Biochemist: The target is a MarR family transcriptional regulator from Vibrio, and the binder is a nanobody.

Target sequence: MAPRNYYTLPEIVFCTYIARFGRSQFDENDISEFSGRSLSSIKMKVQNIASMIDEAGYQASNQVSLLTGRTTGEKGRKTNWDDVCPLLNLGQSELLNKCSELGIKAR

Starting nanobody: QLQLVESGGGLVQPGGSLRLSCEASGFKPKDDDEYWYRQAPGKQRELVAFINKSDKTLYADSVKGRFTISRDNAKNTVYLQMNSLRPEDTAIYYCAKLVLRRVSFAAYWGKGTPVTVSS

How does it sit?

Structural biologist: The structures and outcomes here come from a computational model, so they are plausible but unmeasured. Numbering runs sequentially along each chain, not by an antibody scheme. In CDR3, Leu98, Leu100 and Phe105 cover a largely nonpolar patch that includes target Leu9, Pro10, Leu87 and Leu102. The framework adds hydrogen bonds to target Glu101 and the backbone of Leu102.

Biochemist: With that as the template, what does Tyr35His/Leu98Val do?

Structural biologist: It ranks worse. Tyr35 in CDR1 rests on target Pro10, and Leu98 on target Leu9, Pro10 and Leu102. Smaller side chains may cover these less well, but the candidate cannot be placed reliably.

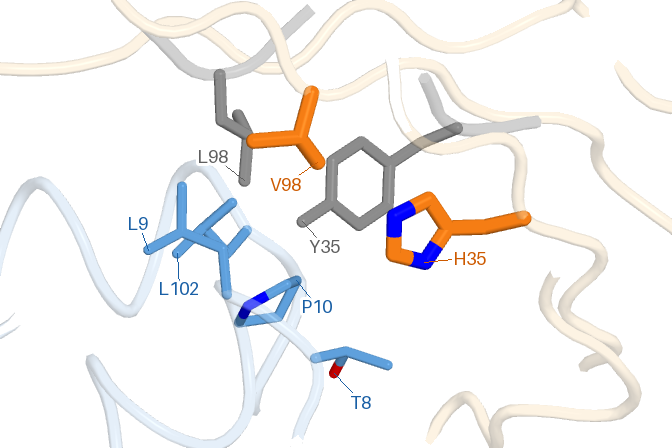
Tyr35His/Leu98Val, with old side chains gray, new ones orange, and target Thr8, Leu9, Pro10 and Leu102 blue. These views use one predicted model apiece and draw its polar contacts as dashes; the text goes by what most predictions agree on, which may be fewer bonds.

Biochemist: And Val103Gly/Ala106Ser, in CDR3?

Structural biologist: Predicted affinity is lower. Val103 only grazes target Pro86 and Asn89, and Ala106 target Lys98. The new pose is uncertain, and such light contacts explain little.

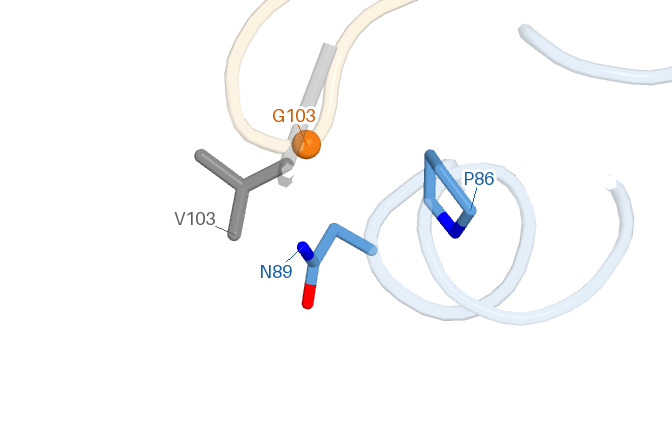
Val103Gly beside target Pro86 and Asn89.

Biochemist: How about Leu58Glu/Leu98Phe?

Structural biologist: The calculation favors it, and it becomes the template. In CDR2, Leu58 brushes target Tyr6 and Thr8, whereas Glu58 lies against the oppositely charged target Arg4. Phe98 keeps target Pro10 and Leu102 but leaves Leu9. The nanobody also shifts: among other changes, Leu47 gains a backbone hydrogen bond with target Phe34, and Leu100 loses target Leu9. Either substitution could account for the gain.

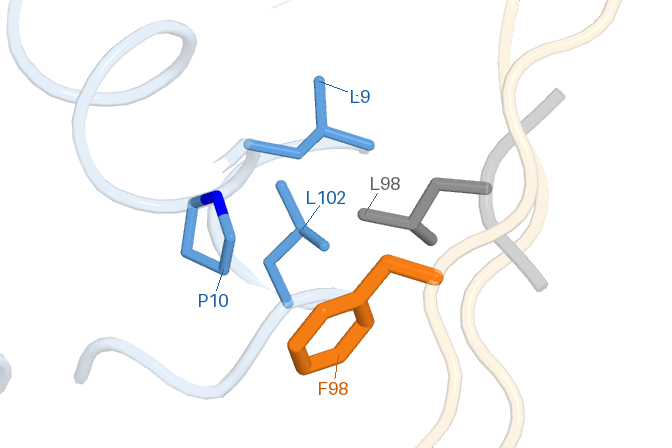
Leu98Phe with target Leu9, Pro10 and Leu102.

Biochemist: What happens with Leu100Arg?

Structural biologist: Predicted affinity is higher, so Arg100 joins the template. Leu100 hardly reaches target Asp83, while arginine forms a salt bridge with it and lies along target Leu9. A long nonpolar stem with a positive tip seems to suit both neighbours.

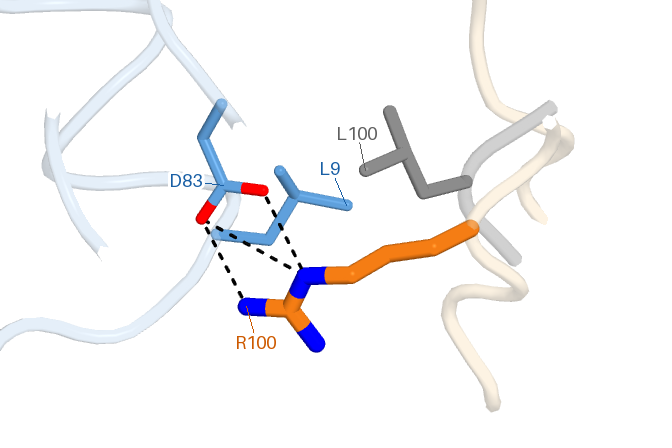
Leu100Arg with target Leu9 and Asp83.

Biochemist: And Ser104Arg, further along CDR3?

Structural biologist: That ranks far worse. Serine hydrogen-bonds to target Lys98, but arginine finds no lasting partner, perhaps because it is bulky and repelled by the lysine. Framework Asp61 also stops packing against target Met1.

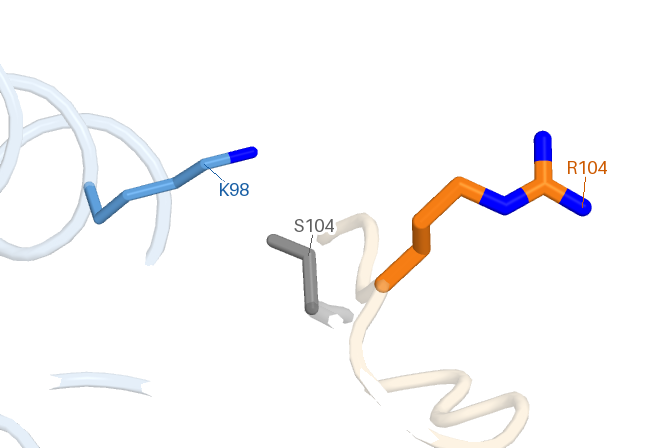
Ser104Arg near target Lys98.

Biochemist: What about Phe98Met/Phe105Lys?

Structural biologist: It is predicted to be very damaging. In the template, Phe105 nestles among target Leu9, Val13, Lys98 and Leu102, and its backbone hydrogen-bonds to that lysine. Lys105 holds none of these, Met98 only skims target Pro10 and Phe34, and the pose moves. Lost aromatic packing is the likely cause.

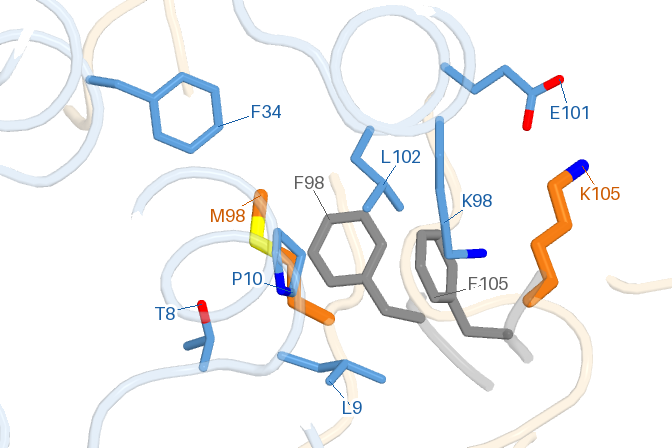
Phe98Met/Phe105Lys amid target residues including Leu9, Pro10, Phe34, Lys98 and Leu102.

Biochemist: How does Arg102Lys/Ala107Arg fare?

Structural biologist: The calculation strongly disfavors it. Within CDR3, Arg102 has no stable target contact, while Ala107 sits against target Glu101 and Leu102. Arginine may not fit there, though there is no dependable pose to show it.

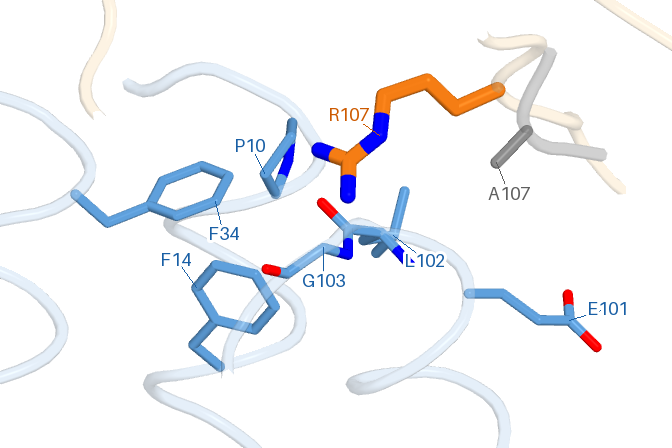
Ala107Arg overlaid on the template's pose, near target Phe34, Glu101 and Leu102.

Biochemist: And Val103Leu/Ser104Ala?

Structural biologist: This candidate ranks worse. Leu103 brushes target Pro86 just as valine does, but Ala104 lacks the hydroxyl that can bond to target Lys98. That loss is the likelier explanation, although the two substitutions are not separated.

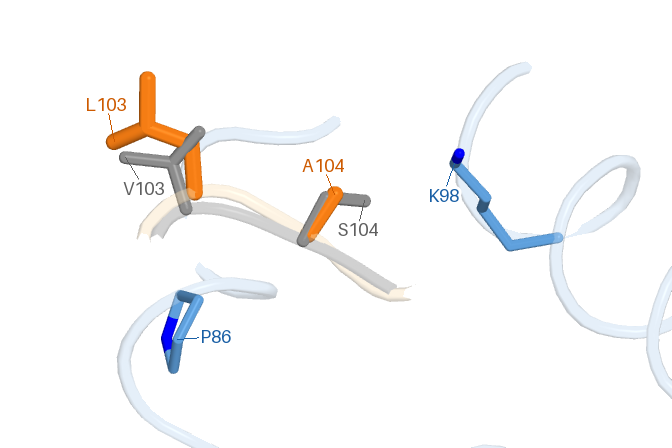
Val103Leu/Ser104Ala with target Pro86 and Lys98.

Biochemist: What does Phe105Gln do?

Structural biologist: Predicted affinity is much lower. Glutamine makes no persistent contact, the nanobody shifts, and Phe98 loses target Leu102. As with lysine, a polar side chain appears unable to replace the ring on this nonpolar patch, and here it is the only change.

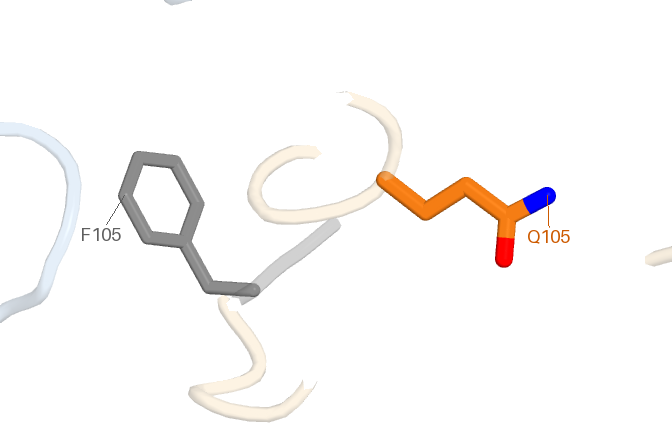
Phe105Gln, with the template overlaid on the new pose and no target residue close enough to draw.

Biochemist: And Arg100Trp/Ala107Tyr?

Structural biologist: It ranks far worse, with no trustworthy pose. Tryptophan cannot form the salt bridge to target Asp83, and tyrosine may crowd target Glu101 and Leu102. Either could be responsible.

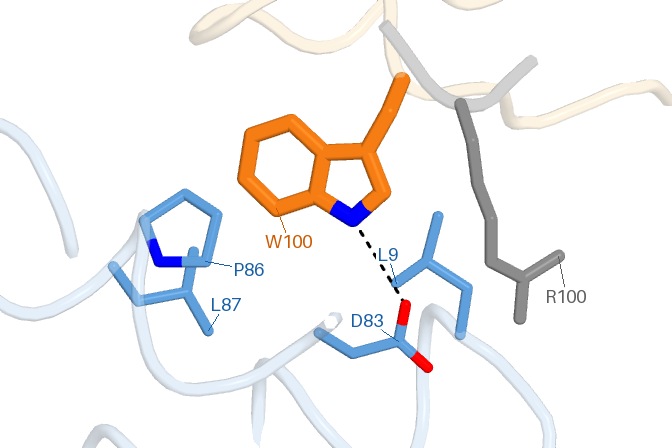
Arg100Trp with target Leu9, Asp83, Pro86 and Leu87.

Biochemist: What about Ala107Glu?

Structural biologist: That alone is predicted to be highly damaging. The pose is unresolved, but a larger, acidic side chain would plausibly be unwelcome where alanine meets target Glu101 and Leu102.

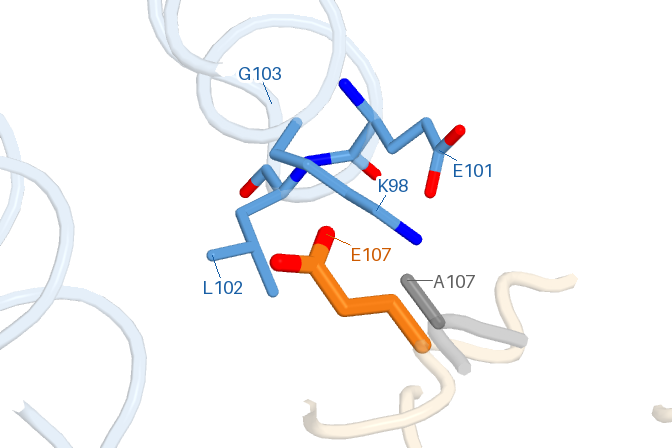
Ala107Glu overlaid on the template's pose, with target Lys98, Glu101, Leu102 and Gly103.

Biochemist: How does Phe98Tyr/Arg100Lys compare?

Structural biologist: It is strongly disfavored. Tyr98 keeps the ring's contacts and adds a hydrogen bond to the backbone of target Leu102. Lys100 still pairs with target Asp83 but gives up Leu9. Elsewhere, Glu58 gains a salt bridge to target Arg4, while Gln44 and Ser104 lose hydrogen bonds to target Asp30 and Lys98, respectively. These mixed changes do not fully explain so large a drop.

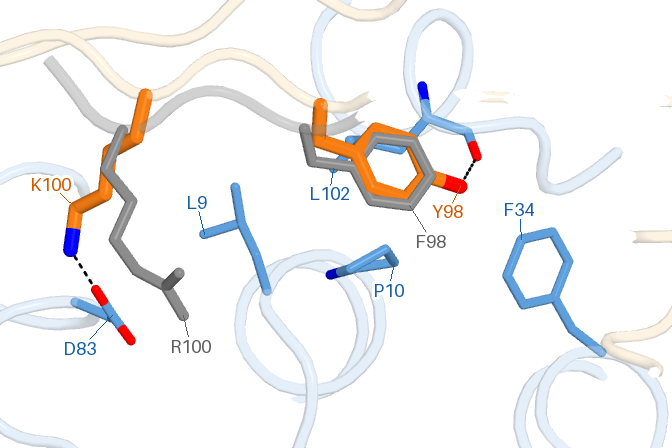
Phe98Tyr/Arg100Lys with target Leu9, Pro10, Phe34, Asp83 and Leu102.

Biochemist: And Tyr35Met/Ala107Arg?

Structural biologist: Predicted affinity is far lower. The template's Tyr35 leans on target Thr8, and the candidate has no reliable placement. Crowding at binder position 107 would fit again, but methionine may contribute.

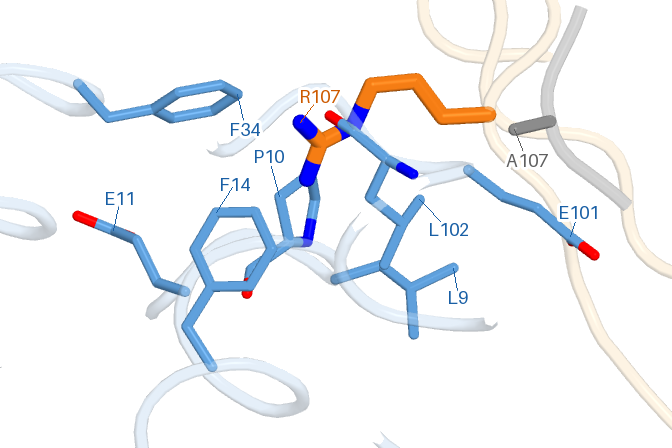
Ala107Arg overlaid on the template's pose, among target Pro10, Phe14, Phe34, Glu101 and Leu102.

Biochemist: What does Tyr59Phe do in CDR2?

Structural biologist: It is predicted to be tolerated, ranking about level, and the template stays. Either ring merely grazes target Met1, so the hydroxyl seems to matter little.

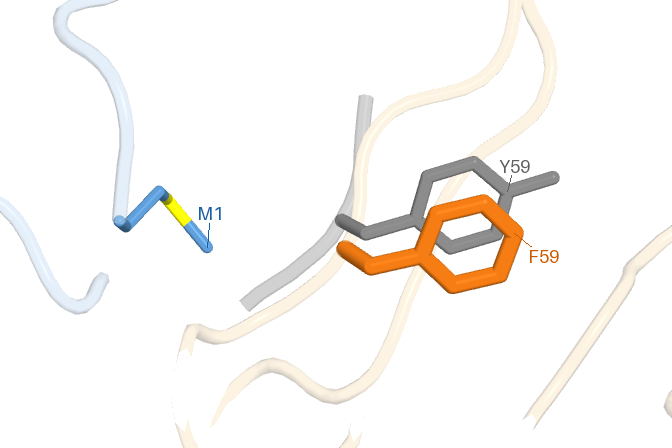
Tyr59Phe near target Met1.

Biochemist: And Ala107Gly?

Structural biologist: It ranks much worse. Glycine scarcely reaches target Glu101 and Leu102, and new contacts from Phe105 to target Leu87 and Trp109 to target Phe34 do not compensate. Alanine's methyl probably fills a small space that larger side chains overfill, and glycine may also loosen the loop.

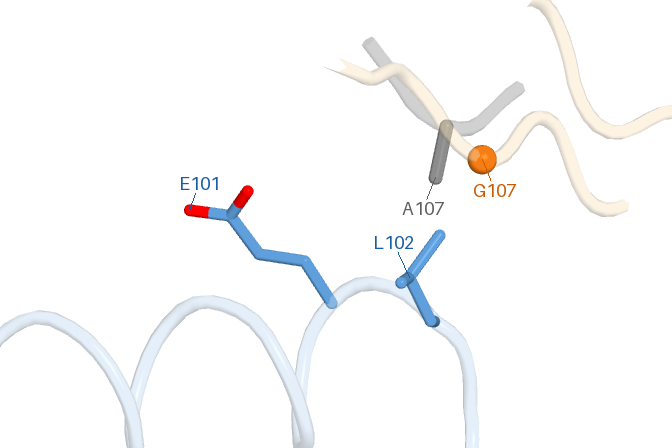
Ala107Gly with target Glu101 and Leu102.

Biochemist: How about Arg102Asn?

Structural biologist: Predicted affinity is essentially unchanged, and the template is kept. Neither side chain engages the target steadily, which may explain the indifference.

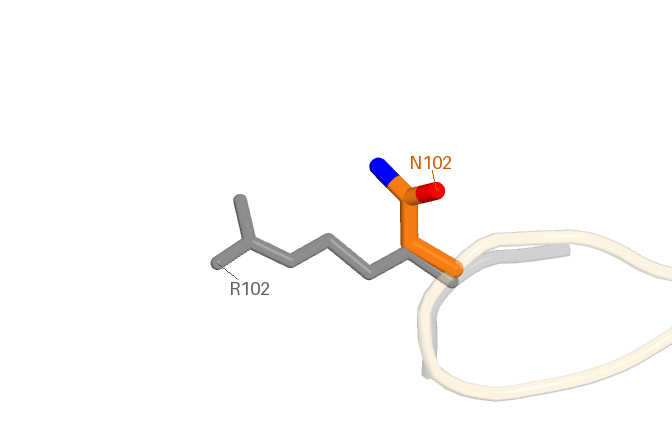
Arg102Asn, with no target residue close enough to draw.

Biochemist: Which design ranks best overall?

Structural biologist: The one carrying Leu58Glu/Leu98Phe/Leu100Arg. It ranks far better than the start, and its interface is predicted with confidence.

Its sequence: QLQLVESGGGLVQPGGSLRLSCEASGFKPKDDDEYWYRQAPGKQRELVAFINKSDKTEYADSVKGRFTISRDNAKNTVYLQMNSLRPEDTAIYYCAKFVRRRVSFAAYWGKGTPVTVSS

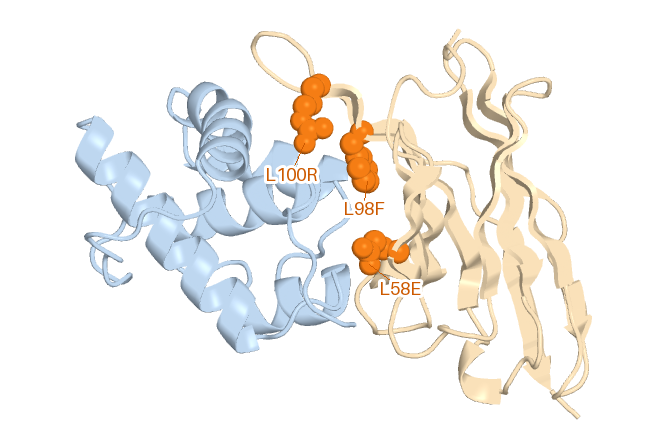
The whole complex, with the target pale blue, the nanobody pale orange, and Leu58Glu/Leu98Phe/Leu100Arg as orange spheres.

Biochemist: So what does this target want from a binder?

Structural biologist: The predictions favor a nonpolar core in CDR3, with Phe105 against target Leu9, Val13 and Leu102, and the small Ala107 against target Glu101 and Leu102. Phe98, over target Pro10, and Glu58, beside target Arg4, are favored as a pair. Around the core, the model prefers a long positive side chain, Arg100, spanning target Leu9 and Asp83, and a small hydrogen-bonding one, Ser104, at target Lys98. Framework Tyr37, Gln44, Arg45 and Leu47 extend the interface around target Phe34.

Binder positions 59 and 102 tolerate the single substitutions tried. The predictions argue against polar replacements at binder position 105, arginine at 104, and either glycine or larger residues at 107. Even the conservative-looking Phe98Tyr/Arg100Lys is disfavored, so an extra modelled hydrogen bond is no guarantee of higher predicted affinity.